Student: The target is bovine NFATC1, nuclear factor of activated T-cells, cytoplasmic 1: PSLPALDWQLPSHSGPYELRIEVQPKSHHRAHYETEGSRGAVKASAGGHPSVQLHGYVESEPLTLQLFIGTADDRLLRPHAFYQVHRITGKTVSTASHEAVVCSTKVLEIPLLPENNMRATIDCAGILKLRNSDIELRKGETDIGRKNTRVRLVFRVHIPQPNGRTLSLQVASNPIECSQRSA

The starting binder is an antibody Fv: VH: QVQLQESGPGLVKPSETLSLTCTVSGGSISSYFWHWVRQAPGKGLEWLGIIYDSGDDDYNTPFTSRLTISVDTSKNQFSLKLSSVTAADTAVYYCARGGYRSDWRMYFDYWGQGTLVTVSS VL: EIVLTQSPDFQSVTPKEKVTITCRASQSIDSEIHWYQQKPDQSPKLLIKAASKSFSGIPSRFSGSGSGTDFTLTINSLEAEDAATYYCHQKYSLPWTFGQGTKLEIK

Predicted structure:
């Protein structure tokens, strides 16, 4: 069976399982266009990087944590029309990851391993501003990218169940303002 | 049963590019993660880099500017190119499998036999 | 970068003895450590995964333990064929690193 669409509303806990952001991102992160080079990975307020953990998982199989950039100002959480995640590499990054595309939304895939208690440090994720020419607005949405500059990091995990179905969890971070340059 | 075999020149001149190919038989290269590891004579193992099934890669810090790993799925092969080599790059080079799409267990369960590459004038 | 320090570097051992090899990580790596055996002129071979789980087909005399920073590979009744160099390897944090190796020789 297919996984839930990225705009499907999912709980952060179900039964024994809870997907939780243990360390929240800073409230500001300068995004960049693809042509400008990276602005680095999203960081946490107290230094370091955000961290996410799946609680209650006692099975021995590794899982994949998905990360995409979602809306902050809408009543419903959905993929952001103007920003996408992008993979950060280099000597400052300790966490393995790779990119995928789901229905035109870039998704970063990150390991969750029983060996490390199903916890991931998010030091591999940057935020990219899409060019206006590459943006297609959803019904009812206006093209006001300069005004719609707040995002959330949205994390998902899909847990196979004994009955052959998949249990899906989602949690979103505190909002991140992407337009303001640091002073 | 999956088998990996390295191939390529055993002698490379300083400042040139070291090129190796790993041929995978008894299984598909697709959906798996592939690594290169080397061992200088009399020394320990050194992880060089990985290529994921997505085409993304990660390299060990000293190699980020000189190392490229790539996959040719039509030949069931992946390869290593290491530019600007010096005598310090003389080593036995191993290819290895470690990891699978959606299964991040990256312990090296299959290794090639290794091939010695000597960097000398 | 996480440094793995093995001890001892070298050990001459008698068959049937219990042998203990340690691996210390420069920071906690939970249980994301694997042990490899490399016999002379051969490629490495996986022995223990995730600190304590034997890989398929590995003799029961090999076992692993530990979590956090201190890990141990134990060979409970050494066989002559176990003469090899043993490496620990961490997959907790890029770049993934090996210990320097522990060489075992049989008296």
């Amino acid at each position: 069976p297919s996984l839930p669409a990225l705009d499907w509303q999912l709980p952060s806990h179900s039964g024994p399982y809870e997907l939780r952001i243990e360390v929240q991102p800073k409230s500001h992160h300068r995004a960049h266009y693809e042509t400008e080079g990276s602005r680095g990975a999203v960081k946490a307020s107290a230094g370091g990087h955000p961290s996410v953990q799946l609680h209650g998982y006692v099975e021995s199989e590794p899982l994949t944590l998905q990360l995409f950039i979602g809306t902050a100002d809408d009543r419903l959480l959905r993929p952001h029309a103007f920003y996408q995640v992008h993979r950060i590499t280099g000597k400052t990054v300790s966490t393995a990851s790779h990119e995928a595309v789901v229905c035109s939304t870039k998704v970063l895939e990150i390991p969750l391993l029983p060996e490390n208690n199903m916890r991931a440090t998010i030091d591999c994720a940057g935020i990219l501003k899409l060019r206006n020419s590459d943006i297609e607005l959803r019904k009812g949405e206006t093209d006001i990218g300069r005004k719609n500059t707040r995002v959330r990091l949205v994390f998902r995990v899909h847990i196979p169940q004994p009955n052959g179905r998949t249990l899906s969890l989602q949690v979103a971070s505190n909002p991140i303002e992407c337009s303001q340059r640091s002073a | 049963q999956v088998q990996l075999q390295e191939s390529g020149p055993g002698l490379v001149k300083p400042s040139e590019t070291l090129s190796l190919t790993c041929t995978v038989s008894g299984g598909s290269i697709s959906s798996y993660f592939w690594h290169w590891v080397r061992q200088a004579p009399g020394k320990g193992l050194e992880w060089l880099g990985i290529i994921y099934d997505s085409g993304d890669d990660d390299y060990n810090t000293p190699f980020t500017s000189r190392l490229t790993i790539s996959v040719d799925t039509s030949k069931n092969q992946f390869s290593l190119k290491l530019s600007s080599v010096t005598a310090a790059d003389t080593a036995v080079y191993y290819c290895a499998r470690g990891g699978y799409r959606s299964d991040w267990r990256m312990y090296f369960d299959y290794w090639g036999q290794g091939t010695l590459v000597t960097v000398s004038s | 970068e996480i440094v793995l320090t093995q001890s001892p570097d070298f050990q001459s051992v008698t068959p049937k003895e219990k042998v203990t090899i340690t691996c210390r990580a420069s920071q906690s790596i939970d249980s994301e450590i694997h042990w490899y055996q490399q016999k002379p002129d051969q490629s490495p071979k996986l022995l223990i995964k995730a600190a304590s789980k034997s890989f398929s087909g590995i003799p029961s005399r090999f076992s692993g333990s530990g979590s956090g920073t201190d890990f141990t590979l134990t060979i409970n009744s050494l066989e002559a064929e176990d003469a090899a160099t043993y490496y620990c390897h961490q997959k907790y944090s890029l770049p993934w690193t090996f210990g320097q190796g522990t060489k075992l020789e049989i008296k």

Where do they meet?

Tutor: On a patch of target strands and loops. H: and L: mark the binder's heavy and light chains, target residues have no prefix, and numbering is sequential along each chain. CDR-H2 lies against Arg87, His98 and Glu99, while H:Trp104 of CDR-H3 rests across the neighbouring strands. The light chain meets the loops around Ser94 and Glu115. Plausible as they may be, all structures and binding effects here are computed, not measured.

Student: The start is our first reference. H:Asp56 in CDR-H2 touches Arg87 and His98 and hydrogen-bonds to the Glu99 backbone. What happens to affinity with H:D56T?

Tutor: Predicted affinity falls sharply, and no reliable pose emerges. Threonine probably cannot reproduce that hydrogen bond, and it offers no negative charge near Arg87.

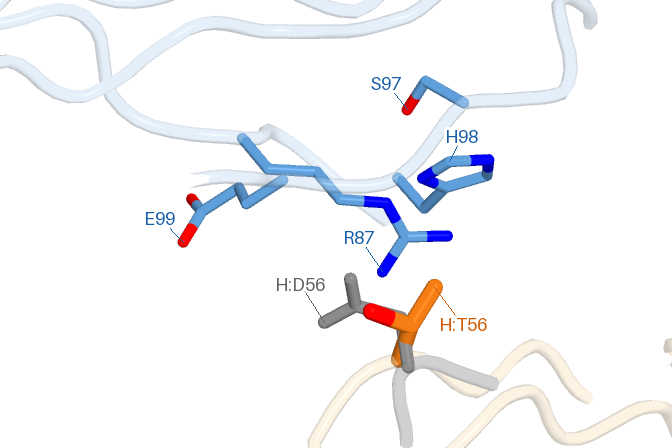
H:D56T, with the old side chain gray, the new one orange, and target Arg87, Ser97, His98 and Glu99 blue. Throughout, dashed lines are the polar contacts of just the one model drawn; the text goes by what most predictions agree on, which may be fewer bonds.

Student: In the same loop, H:Ser54 rests against His98. Does H:S54A retain, exceed or fall short of the reference's binding?

Tutor: It is predicted to fall far short, with an uncertain placement. Alanine lacks only the hydroxyl, which suggests that this group supports the His98 contact or the loop's shape.

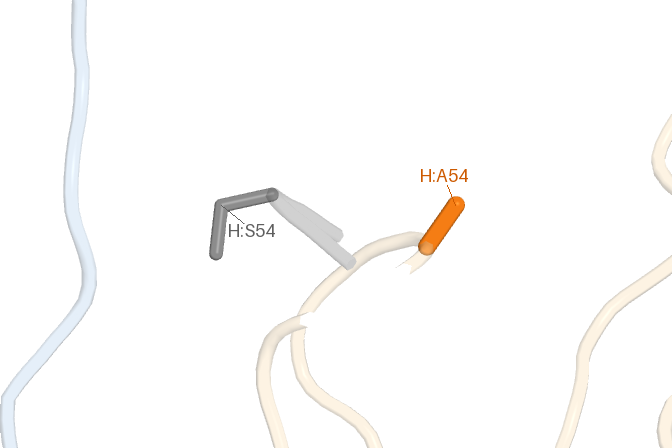
H:S54A, with the reference laid onto the variant's pose.

Student: H:D56E keeps the charge of the aspartate that sits by Arg87 and His98 and bonds to Glu99. Does it outperform the reference?

Tutor: No, it underperforms badly in the prediction, and its contacts cannot be trusted. Charge alone seems insufficient. Taken with threonine, the longer glutamate suggests that this spot needs aspartate's particular reach and shape.

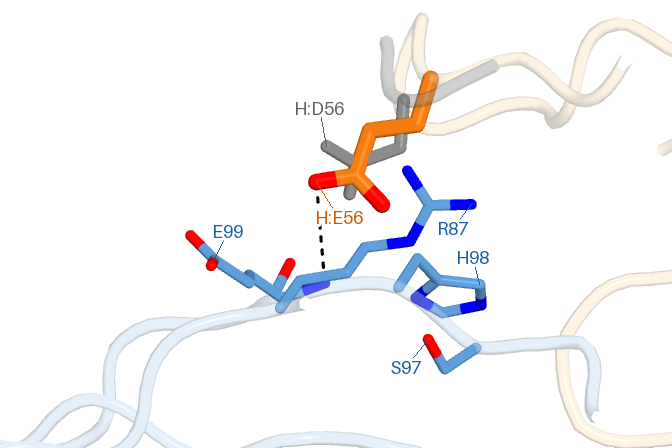
H:D56E beside target Arg87, Ser97, His98 and Glu99.

Student: L:Leu94 in CDR-L3 lies against Ser94 and Ala96, with a backbone-to-backbone hydrogen bond to Ser94. What does L:L94V do to affinity?

Tutor: Modelled affinity drops steeply, without a dependable pose. Valine is shorter and branches nearer the backbone, so it may both lose packing and disturb that bond.

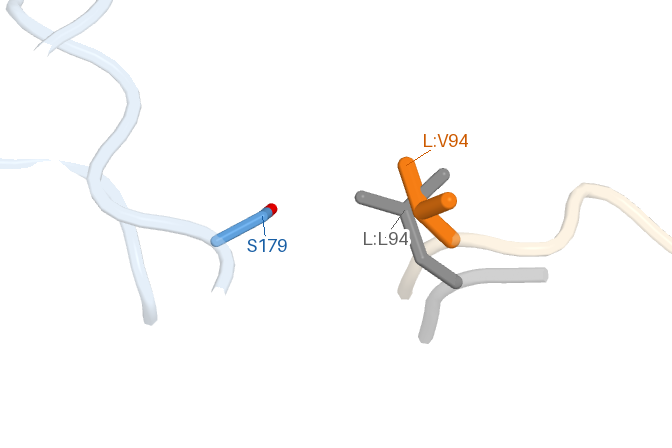
L:L94V, with the reference overlaid on the new pose and target Ser179 drawn.

Student: L:Asp30 in CDR-L1 touches Asn116. Does L:D30Y match the reference, exceed it or fall short?

Tutor: It exceeds it in predicted binding and becomes the reference. Tyrosine still touches Asn116, so the contacts alone do not explain the gain. Its ring may cover that loop more fully.

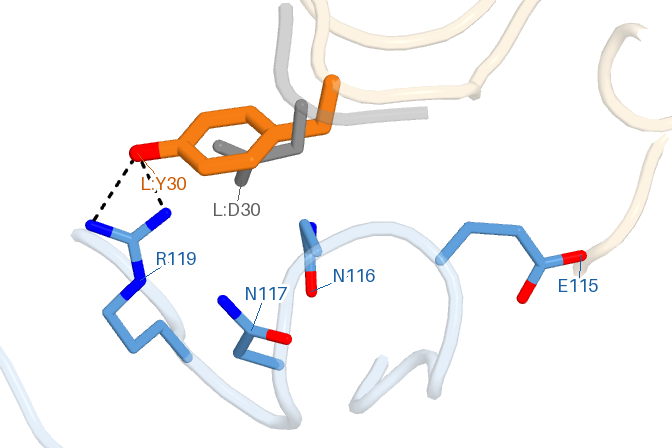
L:D30Y with target Glu115, Asn116, Asn117 and Arg119.

Student: H:Trp104 hydrogen-bonds to Thr64 and contacts Ala96, Ser97, His98, Glu109, Ile110 and Pro111. L:Lys91 in CDR-L3 only grazes Leu113. Is H:W104T/L:K91H better than the reference?

Tutor: No, it is predicted to be far worse, with no convincing pose. Threonine cannot fill the space of an indole ring, which is the likely cause, though the two mutations are not separated.

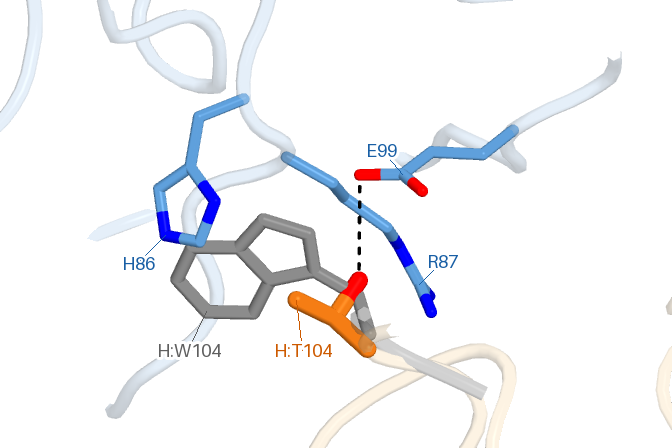
H:W104T, with the reference overlaid on the new pose near target His86, Arg87 and Glu99.

Student: H:Phe33 in CDR-H1 leans on His98. H:Asp56 still touches Arg87 and His98 and bonds to the Glu99 backbone, close to that residue's like charge. How does affinity respond to H:F33Y/H:D56Y?

Tutor: Computed affinity falls a long way, and the arrangement is unclear. Any relief of repulsion apparently fails to compensate. This fits the other replacements of H:Asp56, although the added hydroxyl on H:Tyr33 could also hurt.

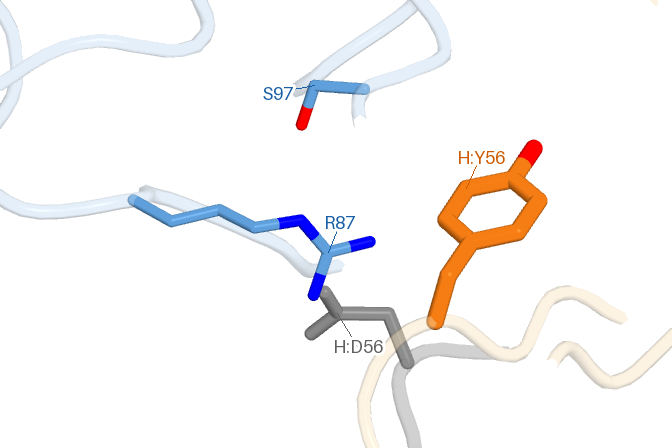
H:D56Y, with the reference superposed on the new pose near target Arg87 and Ser97.

Student: L:Ala50 in CDR-L2 touches Glu115, and L:Lys91 brushes Leu113. Does L:A50K/L:K91E retain the reference's binding, surpass it or fall short?

Tutor: It is expected to fall far short, and no pose is credible. Lysine might be too large for alanine's place, or the new glutamate might repel Glu115. Either could account for the loss.

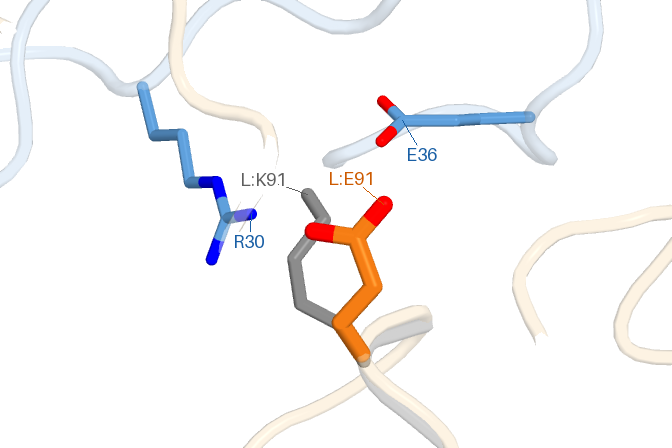
L:K91E, with the reference superposed on the new pose and target Arg30 and Glu36 drawn.

Student: H:Asp57 in CDR-H2 hydrogen-bonds to Arg87 through its backbone, while L:Lys91 has only its glancing contact with Leu113. Does H:D57T/L:K91Y outperform the reference?

Tutor: Yes, it is predicted to bind better, and both mutations carry forward. H:Thr57 keeps the backbone bond, while L:Tyr91 lies against Leu113 and hydrogen-bonds to Glu115. Nearby, L:Glu32 shifts its packing from Asn116 to Leu113. Tyrosine plausibly suits this spot by offering a ring to the leucine and a hydroxyl to the glutamate, at a reach histidine and glutamate lack. Still, H:D57T may share the credit.

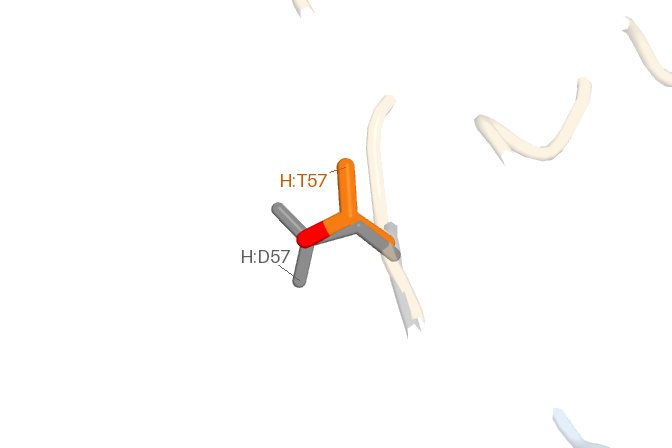
A close view of H:D57T.

Student: H:Asp53 in CDR-H2 has no lasting target contact. L:Glu32 in CDR-L1 touches Leu113 and Glu115 and hydrogen-bonds to Asn116. What happens to affinity with H:D53Y/L:E32N?

Tutor: Predicted affinity holds about steady, so the reference stays. H:Tyr53 meets His98 and hydrogen-bonds to Glu109, while L:Asn32 keeps only the Asn116 bond. H:Tyr52 gains contact with Ser97 and L:Tyr92 with Asn116, but H:Phe33 loses His98, H:Trp104 loses Ala96 and L:Tyr30 loses Asn116. The gains and losses appear to cancel.

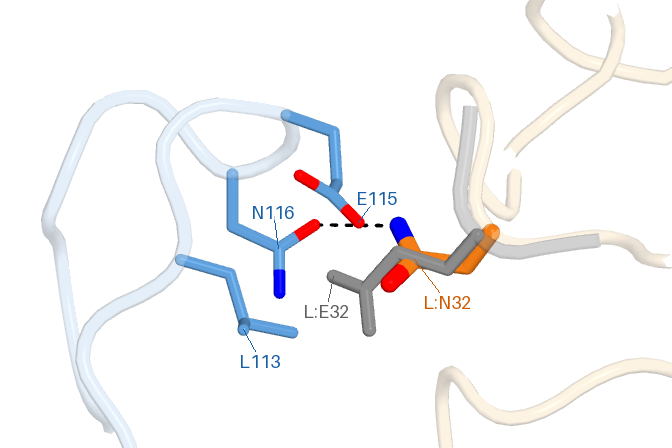
L:E32N with target Leu113, Glu115 and Asn116.

Student: In CDR-H3, H:Arg101 makes no consistent target contact, and H:Asp103 just skims Pro62 and Leu113. Does H:R101Y/H:D103L match, exceed or trail the reference?

Tutor: It trails far behind in modelled binding, with no trustworthy pose. Such sparse contacts do not explain that. Perhaps these charged residues help shape the loop that presents H:Trp104.

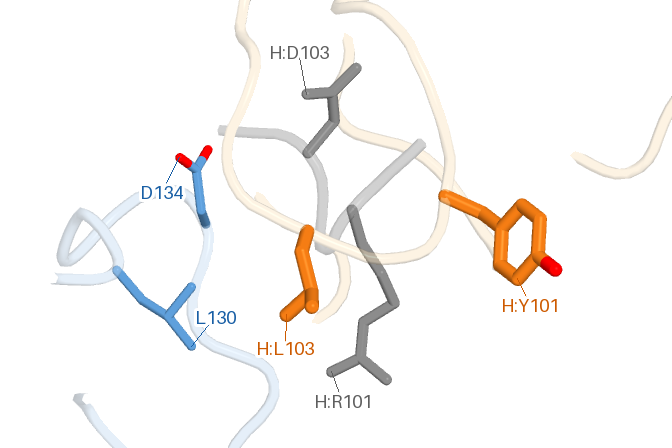
H:R101Y/H:D103L, with the reference overlaid on the new pose and target Leu130 and Asp134 drawn.

Student: H:D53H/L:E32H again replaces the unengaged aspartate and the glutamate beside Leu113, Glu115 and Asn116. Is it fair to say this outperforms the reference?

Tutor: Yes, slightly, according to the prediction, and it becomes the reference. H:His53 rests on His98. L:His32 lies against Glu115 and Asn116, without the former hydrogen bond or Leu113 contact. H:Tyr52 also gains Ser97, and H:Arg105 gains Glu115. The histidines may add packing with less disturbance to their neighbours than the tyrosine and asparagine pair, but neither can be credited alone.

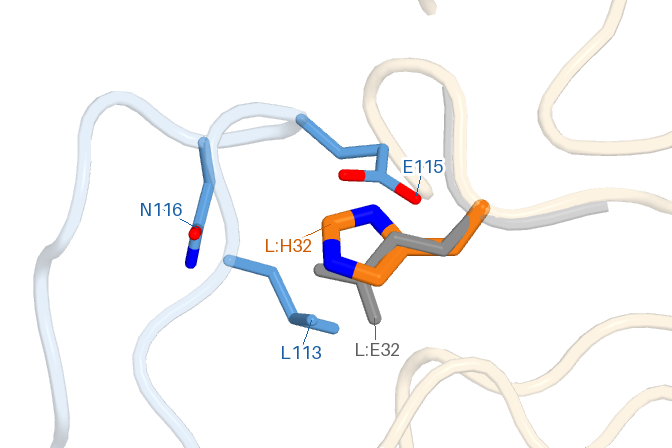
L:E32H with target Leu113, Glu115 and Asn116.

Student: H:Arg105 in CDR-H3 hydrogen-bonds to the Ser60 backbone, touches Pro62 and forms a salt bridge with Glu115. L:His32 contacts Glu115 and Asn116. How does H:R105H/L:H32Q affect affinity?

Tutor: Computed affinity is about the same, and the reference is kept. H:His105 retains only Pro62, while L:Gln32 keeps both contacts and adds a hydrogen bond to Asn116. Elsewhere, H:Phe33 loses His98, H:Tyr52 loses Ser97, and H:Ser54 loses a hydrogen bond to His98. Either glutamine compensates, or these interactions and the arginine's matter less than they appear to.

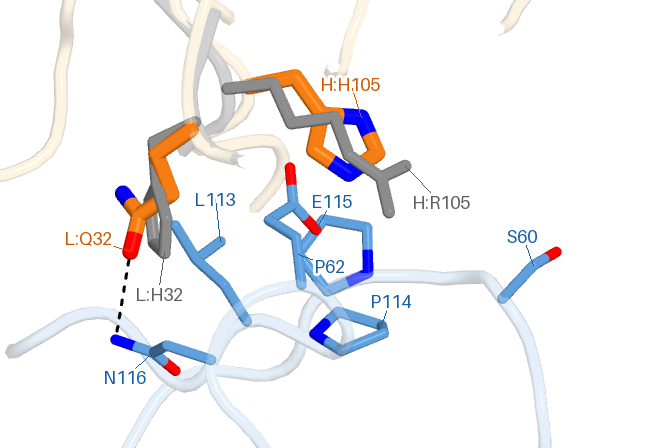
H:R105H/L:H32Q with target Ser60, Pro62, Glu115 and Asn116 among the residues drawn.

Student: H:Asp58 in CDR-H2 forms a salt bridge with Arg87. Does H:D58R retain, exceed or fall short of the reference's binding?

Tutor: It falls far short in the prediction, leaving the pose in doubt. Reversing the charge probably turns attraction to Arg87 into repulsion, while also adding bulk.

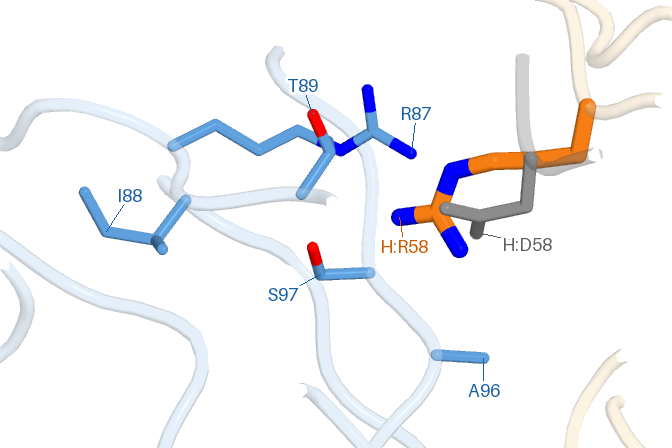
H:D58R with target Arg87, Ile88, Thr89, Ala96 and Ser97.

Student: Which design ranks highest across the rounds?

Tutor: The one carrying H:D53H/H:D57T/L:D30Y/L:E32H/L:K91Y: VH: QVQLQESGPGLVKPSETLSLTCTVSGGSISSYFWHWVRQAPGKGLEWLGIIYHSGDTDYNTPFTSRLTISVDTSKNQFSLKLSSVTAADTAVYYCARGGYRSDWRMYFDYWGQGTLVTVSS VL: EIVLTQSPDFQSVTPKEKVTITCRASQSIYSHIHWYQQKPDQSPKLLIKAASKSFSGIPSRFSGSGSGTDFTLTINSLEAEDAATYYCHQYYSLPWTFGQGTKLEIK

It is predicted to bind far better than the start. Its interface is modelled with confidence and includes a hydrogen bond from L:Tyr30 to Arg119.

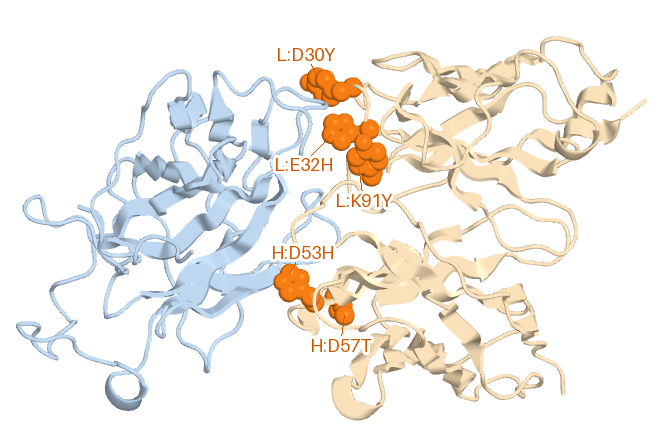
The whole complex, with the target pale blue, the binder pale orange and side chains that differ from the start as orange spheres.

Student: So what does this target want from a binder?

Tutor: Around Arg87 and His98, the predictions favor short polar side chains: H:Ser54, H:Asp56 and H:Asp58. They favor leucine's reach at L:Leu94 and, judging from its contacts and a paired mutation, the broad ring of H:Trp104 across the strands. Along the stretch from Leu113 to Arg119, they favor rings that can also hydrogen-bond, namely L:Tyr30 and probably L:Tyr91. There seems to be more latitude at H:His53, H:Thr57, H:Arg105 and L:His32.

They argue against reshaping H:Asp56, removing the H:Ser54 hydroxyl, shortening L:Leu94 or facing Arg87 with a positive charge. As pairs, L:A50K/L:K91E near Glu115 and the hydrophobic replacements of H:Arg101 and H:Asp103 are also best avoided, even though those two heavy-chain residues hardly contact the target.